# Recognizing a charged β-sheet on an archaeal RNA polymerase

A β-sheet that mixes charged and greasy side chains poses a double problem: a binder must cover the hydrocarbon while replacing the water it strips from polar groups. Here that surface belongs to a chain from an archaeal DNA-directed RNA polymerase, and the binder is an antibody Fv.

Target: MEVKIINDEKSSLDIEIASVTLAEVLRVYANNAGAKVSVWKREHPTKNPILHIEADNAKKVLKDAIKNLEKEIDSAVTDFKKLK

Starting Fv: VH: QVQLVQSGAEVKKPGSSVKVSCKASGGTFSFERYSWVRQAPGQGLEWMGGIVPAFGVANYAQKFQGRVTITADESTSTAYMELSSLRSEDTAVYYCARGNEEYSKSPSLLGVWGQGTLVTVSS VL: AIRMTQSPSSVSASVGDRVTITCRASQGIGNRLAWYQQKPGRAPKLLISTASTLQSGVPSRFSGGGSGRGFTLTISSLQLEDFATYYCQQAYSLPITFGQGTKVEIK

Co-folded model of the target and the binder:
């Protein structure tokens, strides 16, 4: 799965993501991490979504979003190991 | 090659509003930031704000917050800037500008400019 | 907002002279600096992006340098067509800000 930074400024970040599912998950986690704006859209159905984040420090917001997502995945893996 | 064509010059009275259009052709529209930059006679360049049409989100310089409204219409590939409560010091050339054709550059790089729209505010 | 300060405010030079314009940012901006040329009655033209990258069609006598907070635009051999005002602009964060301009006058 590929993630490509299309542009970045301190307050604005655009990321091409090869998965609509990941774009939507990161949209939600970026919003929870304090983004002022977190949205995605595809230019065309055959193109990857572009996630747009605005915040005082957009990279930090995304970094926090990814960190929190990793914590949730680790927790889910632990819980799944308990299932039989 | 994208081109930006702006609406014509306007003469306005103090206290009124002006709405300047910026029509894009020859390239993509929706995912580029369209910025508005003004220049008073003999003065430098001053960024007013900008919008990314696909997302409908506008950002404004603090100086213009509350007086400027920037919008876009994807169906006509046209960006708009409306400045209200005009004063004589708002006399300036108003430019729209955007980046070159690709997302590979910062949206703050202004590689394509409209021809400018002179707005004269006189009592 | 990041303040951009240019110097000098104007320069008078002859064809063939080397002209250097400096631009300082009020905080570090990495290499996120652009240079524009504007001739009277015309829109600005992007010359240089990311401090040192010449745009397509810009003569090689133009060069840019610097990083962090200090940047330069150099015209190695001034031509008549280079009479214009030059602006630096930070492309690091909103709001977008420009230097106040440097007018290059040819004697």
């Amino acid at each position: 799965m590929e993630v490509k930074i299309i542009n970045d400024e301190k307050s604005s970040l655009d990321i091409e993501i090869a998965s609509v599912t990941l774009a939507e998950v990161l949209r939600v986690y970026a919003n929870n991490a304090g983004a002022k704006v977190s949205v995605w859209k595809r230019e065309h159905p055959t193109k990857n979504p572009i996630l747009h984040i605005e915040a005082d420090n957009a990279k930090k917001v995304l970094k926090d979003a990814i960190k929190n997502l990793e914590k949730e995945i680790d927790s889910a893996v632990t819980d799944f190991k308990k299932l039989k | 090659q994208v081109q930006l064509v702006q609406s014509g010059a306007e003469v306005k009275k103090p206290g009124s509003s002006v709405k300047v259009s910026c029509k894009a052709s020859g390239g993509t529209f929706s995912f580029e930031r369209y910025s508005w930059v003004r220049q008073a006679p003999g003065q430098g360049l001053e960024w007013m704000g900008g919008i990314v049409p696909a997302f409908g989100v506008a950002n404004y310089a603090q100086k213009f917050q509350g007086r400027v409204t920037i919008t876009a219409d994807e169906s006509t590939s046209t960006a708009y800037m409306e400045l209200s409560s005009l004063r004589s010091e708002d006399t300036a050339v108003y430019y729209c500008a955007r980046g070159n054709e690709e997302y590979s550059k910062s949206p703050s790089l202004l590689g394509v400019w409209g021809q400018g729209t002179l707005v004269t505010v006189s009592s | 907002a990041i303040r951009m300060t240019q110097s000098p405010s104007s320069v008078s030079a002859s064809v063939g002279d080397r002209v250097t314009i400096t631009c300082r940012a009020s905080q570090g901006i990495g290499n996120r600096l652009a240079w524009y040329q504007q001739k009277p009655g015309r829109a600005p033209k992007l010359l240089i992006s990311t401090a040192s990258t010449l745009q397509s069609g810009v003569p090689s006598r133009f060069s840019g340098g610097g990083s962090g907070r200090g940047f330069t635009l150099t015209i190695s051999s001034l031509q008549l067509e280079d009479f214009a005002t030059y602006y630096c602009q930070q492309a690091y964060s909103l709001p977008i800000t420009f230097g106040q301009g440097t007018k290059v006058e040819i004697k």

Numbering runs sequentially along each chain. Every structure and effect described is computed by structure prediction, and no binding has been measured. Each mutant is built on, and compared with, the best design so far, called the working design.

## VH S104D

VH S104, in CDR-H3, grazes target I6. With aspartate there, computed binding goes down. No reliable pose emerges; a charge beside the greasy isoleucine may be costly to desolvate.

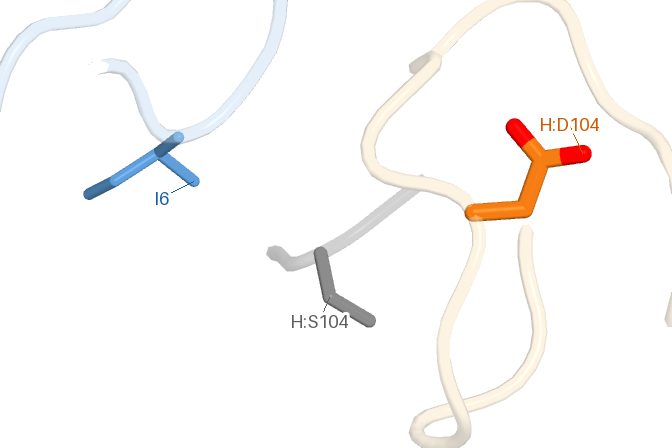
VH S104D laid onto the earlier pose beside target I6, with the old side chain gray, the new one orange and the target blue. Dashes in these pictures mark polar contacts in a single prediction; the text counts only contacts that most of the models share.

## VH F29D

VH F29, in CDR-H1, has no lasting target contact. Computed binding holds steady. Aspartate also stays clear of the target, which probably explains the tolerance.

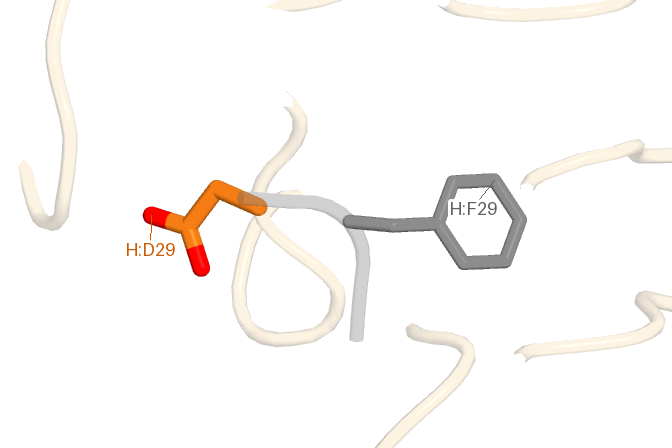
VH F29D, with no target residue near enough to draw.

## VH Y103K + VH K105L + VL Y92Q

VH Y103 rests against target I6 and I50, and VH K105 brushes I6 and N7. VL Y92 lies against target K10, their backbones hydrogen-bonded. Computed binding goes down, leaving the pose uncertain. Losing aromatic cover is a plausible cause, but no single substitution can be blamed.

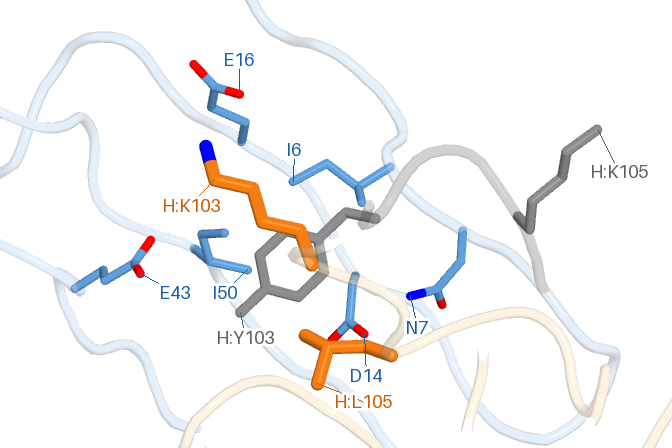
VH Y103K + K105L laid onto the earlier pose, near target I6, N7 and I50.

## VL Y92K

This mutant changes only the CDR-L3 tyrosine that lies against target K10. Again computed binding goes down, with no dependable pose. A ring can shelter a lysine's hydrocarbon stem, whereas another lysine probably repels its charge.

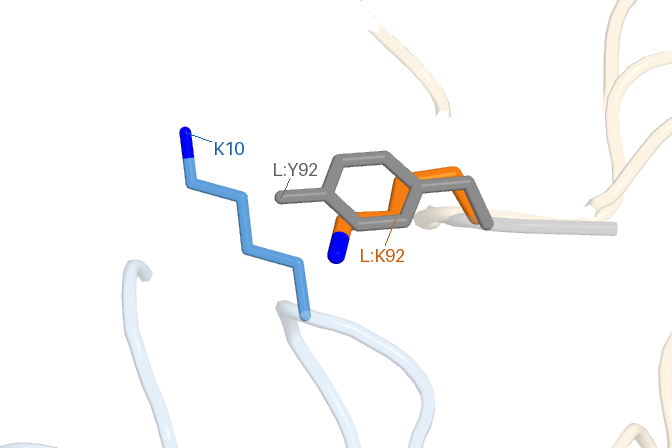
VL Y92K beside target K10.

## VH T28S + VH F55P + VH N59Q

VH T28 skims target E43. In CDR-H2, F55 covers target V39 and H52, and N59 hydrogen-bonds to target E54. Computed binding goes down and the pose becomes unclear. Proline removes a broad ring and constrains the loop, a likely cost, though its effect is not isolated.

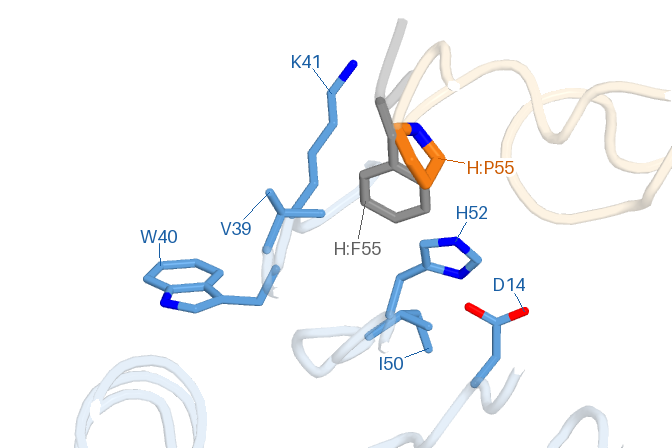
VH F55P near target V39, K41, I50 and H52.

## VL L94K

VL L94 lightly contacts target E9 and S11. Lysine sends computed binding down, despite the nearby acid. Without a trustworthy pose, the contacts offer no explanation.

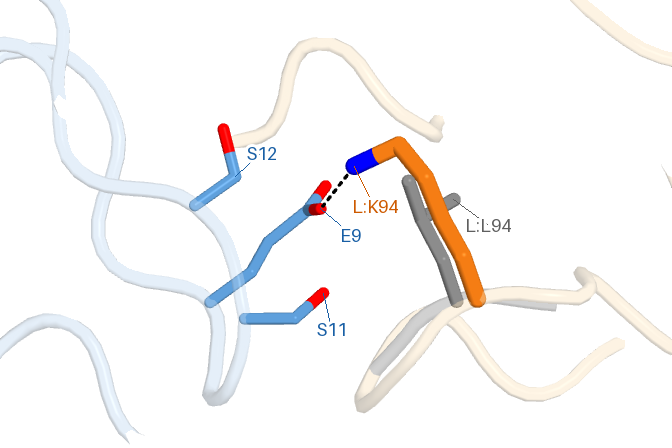
VL L94K near target E9, S11 and S12.

## VH P107R

VH P107, in CDR-H3, sits against target N7 and E9. Computed binding goes up sharply, and this mutant becomes the working design. Arginine lies along target N7 and D14, forms a salt bridge with D14 and hydrogen-bonds to N7 through its backbone. The gain probably combines reach, complementary charge and a backbone freed from proline's ring.

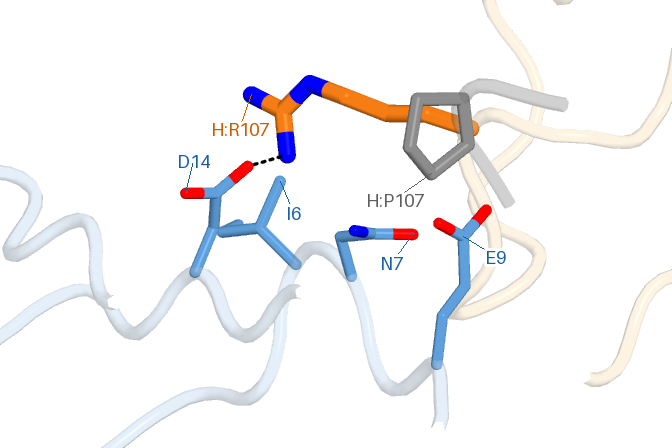
VH P107R with target I6, N7, E9 and D14.

## VL R32K

VL R32, in CDR-L1, forms a salt bridge with target D8. Computed binding is essentially unchanged, so arginine stays. Lysine hydrogen-bonds to the D8 backbone instead, which may offset the lost bridge.

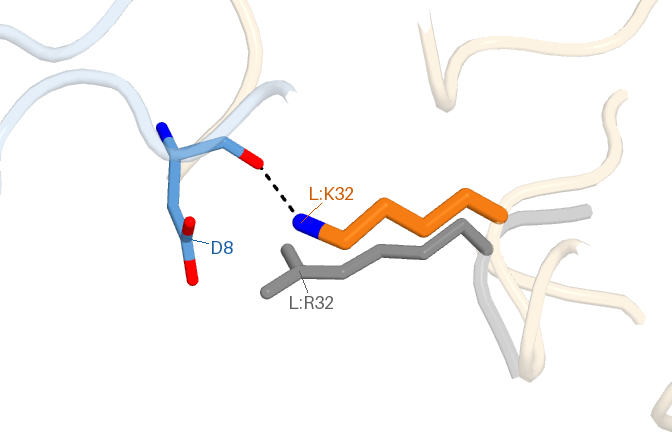
VL R32K beside target D8.

## VH S30N + VH E101V + VL S93D

Neither VH S30 nor VH E101 contacts the target consistently, and VL S93 just reaches target K10. Computed binding goes up, and all three substitutions enter the working design. VH N30 remains out of contact, while VH V101 meets target I6. VL D93 nestles against target K10 and hydrogen-bonds to the side chain and backbone of S11. Either the greasy contact or the polar fit could contribute.

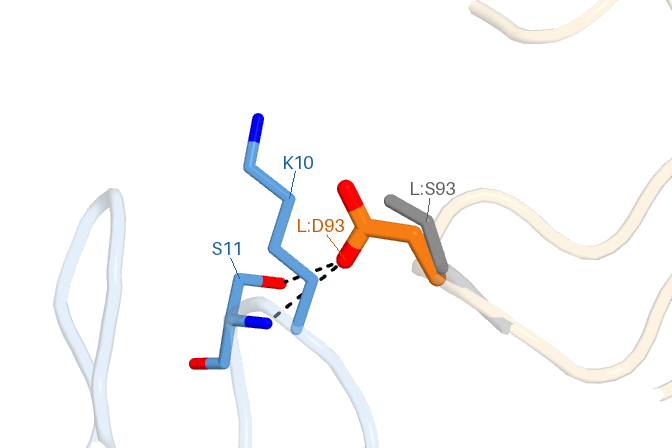
VL S93D with target K10 and S11.

## VH S106N

VH S106 lightly touches target I6, N7 and E9. With asparagine, computed binding goes up, and the substitution is kept. The side chain now also grazes target D8, but such faint contacts do not explain the gain.

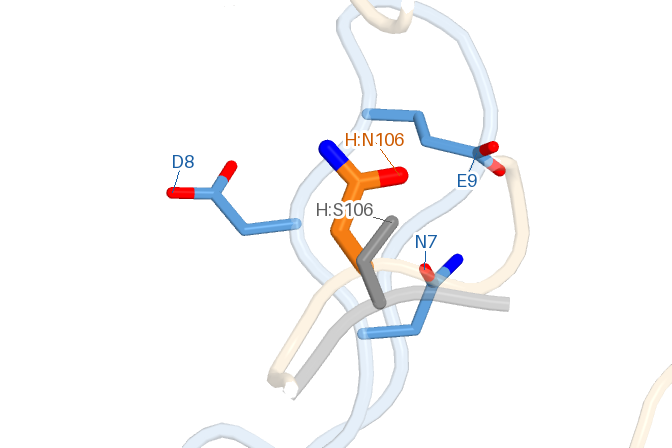
VH S106N near target N7, D8 and E9.

## VH N59V + VH K105T + VL D93Y

VH N59 hydrogen-bonds to target E54, VH K105 pairs backbones with target D8, and VL D93 engages target K10 and S11. Computed binding goes down steeply.

VH V59 only skims E54. VH T105 keeps the backbone pairing and adds contact with target I5, and VH V101 settles against I6. VL Y93 lies against target K10, S11 and D56, hydrogen-bonding to D56 but not to S11. VH S108 also loses its backbone hydrogen bond to target E9. The added packing apparently cannot repay the lost polar bonds, though the blame cannot be divided.

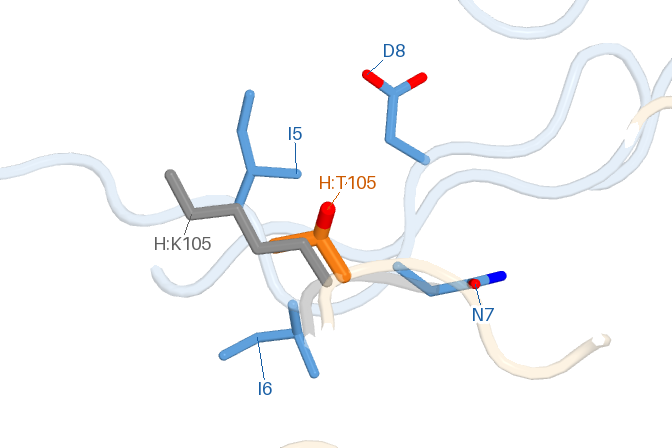
VH K105T along target I5, I6, N7 and D8.

## VH N106R

VH N106 brushes target I6 through E9. Arginine takes computed binding down. It still grazes I6, N7 and D8 but loses E9, which VL L94 now presses against. This position may lack room for a long side chain.

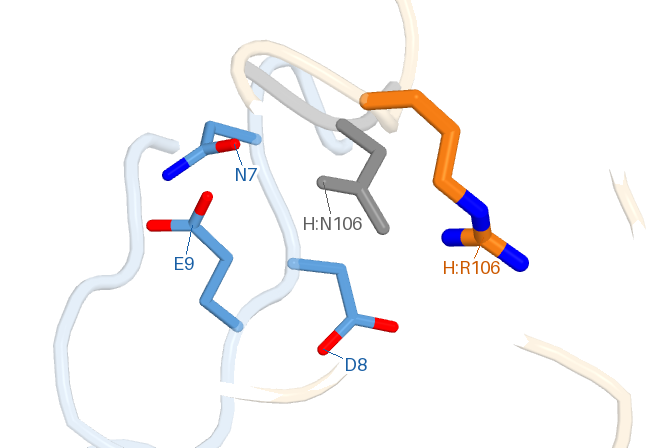
VH N106R near target N7, D8 and E9.

## VH K105H

VH K105 holds target D8 backbone to backbone. Computed binding stays level, and lysine is retained. Histidine preserves that link and adds a hydrogen bond to the backbone of target I5, without evident benefit.

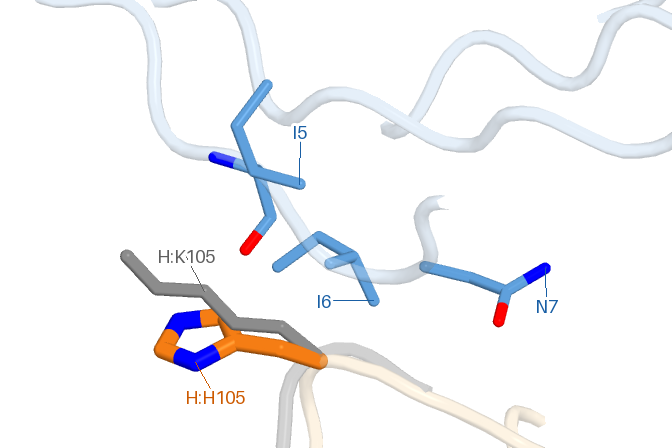
VH K105H near target I5, I6 and N7.

## VH K105R

Arginine replaces the same lysine, whose backbone bonds to target D8. Once more computed binding is about the same, and lysine stays. The pairing survives and arginine leans on target I5, suggesting that the main chain matters most here.

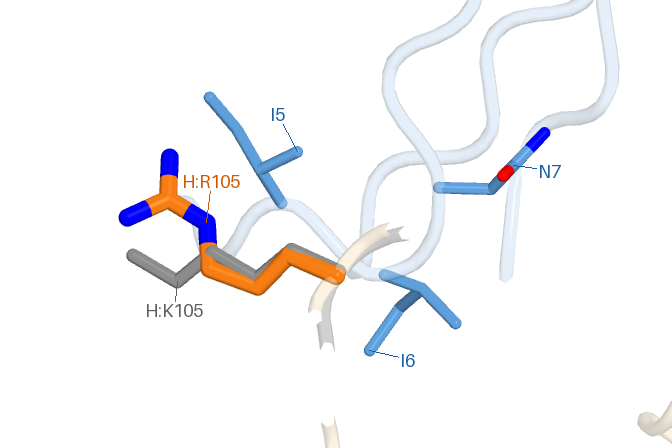
VH K105R near target I5, I6 and N7.

## VL D93P

VL D93 lies against target K10 and hydrogen-bonds to S11. Computed binding goes down heavily, and no convincing pose remains. Proline cannot supply the carboxylate's hydrogen bonds and may also distort CDR-L3.

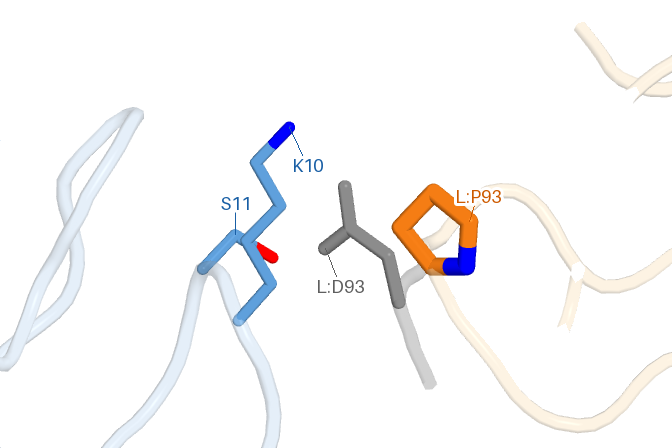
VL D93P with target K10 and S11.

## VH A54K

VH A54, in CDR-H2, hydrogen-bonds through its backbone to target K41. Computed binding shows no real change, so alanine remains. Lysine lies against K41, but the backbone bond disappears, as does the salt bridge from framework VH E74 to K41. New packing may balance those losses.

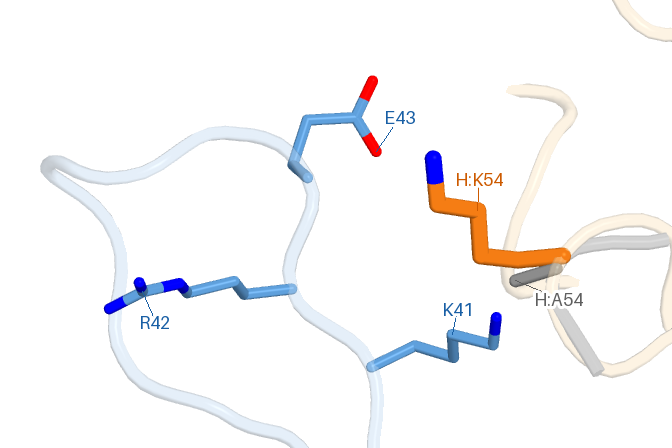
VH A54K near target K41, R42 and E43.

## VH F55Y + VH N59H + VL R32L

VH F55 covers target V39, W40, K41, I50 and H52. VH N59 hydrogen-bonds to target E54, and VL R32 binds D8 by salt bridge and hydrogen bond. Computed binding goes down.

VH Y55 gains a hydrogen bond to target D14 but leaves W40 and I50. VH H59 still bonds to E54, while VL L32 has no stable contact. VH R107 no longer rests on D14, and VH E74 loses its salt bridge to target K41. Releasing D8 or crowding D14 could each account for the decline.

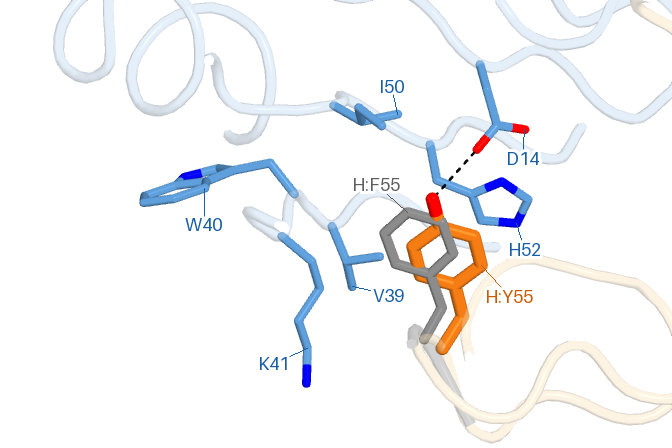
VH F55Y with target D14, V39, W40, K41, I50 and H52.

## VH S30N + VH E101V + VH S106N + VH P107R + VL S93D

The best design overall carries these substitutions. Its computed binding is far above that of the starting Fv, and its interface is confidently predicted.

Final Fv: VH: QVQLVQSGAEVKKPGSSVKVSCKASGGTFNFERYSWVRQAPGQGLEWMGGIVPAFGVANYAQKFQGRVTITADESTSTAYMELSSLRSEDTAVYYCARGNVEYSKNRSLLGVWGQGTLVTVSS VL: AIRMTQSPSSVSASVGDRVTITCRASQGIGNRLAWYQQKPGRAPKLLISTASTLQSGVPSRFSGGGSGRGFTLTISSLQLEDFATYYCQQAYDLPITFGQGTKVEIK

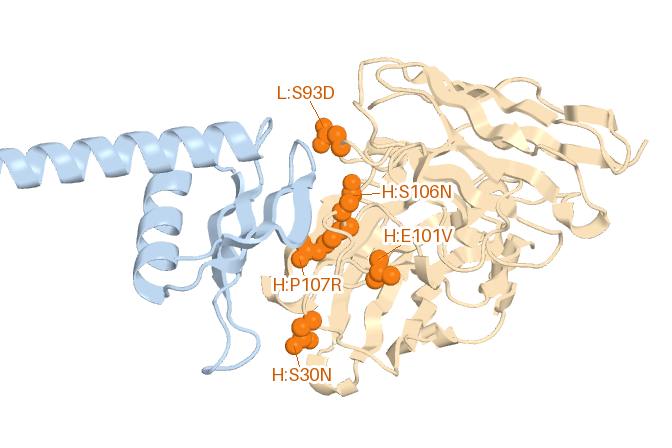
The final complex, with the target pale blue, the Fv pale orange and substituted side chains as orange spheres.

## What the predictions favor

Along target N7 to D14, the predictions favor matched polar groups. Arginine at VH 107, the clearest single gain, reaches D14. The VH 105 backbone pairs with D8, whether it carries lysine, histidine or arginine, and VH R33 and S108 hold E9. Asparagine suits VH 106 better than serine or arginine. VL 32 accepts either arginine or lysine beside D8, while tyrosine at VL 92 and aspartate at VL 93 fit K10 and S11.

Across the rest of the sheet, the modelled interface relies on hydrophobic cover with polar anchors. VH F31 and F55 lie over target K41 and I50, and VH V57 meets V37. VH N59 bonds to target E54, and VH A54 and E74 secure K41.

The predictions disfavor aspartate at VH 104, arginine at VH 106, lysine at VL 92 or 94, and proline at VL 93. Combinations that remove interface rings or trade polar partners for hydrocarbon also fare poorly, even when they add contacts elsewhere.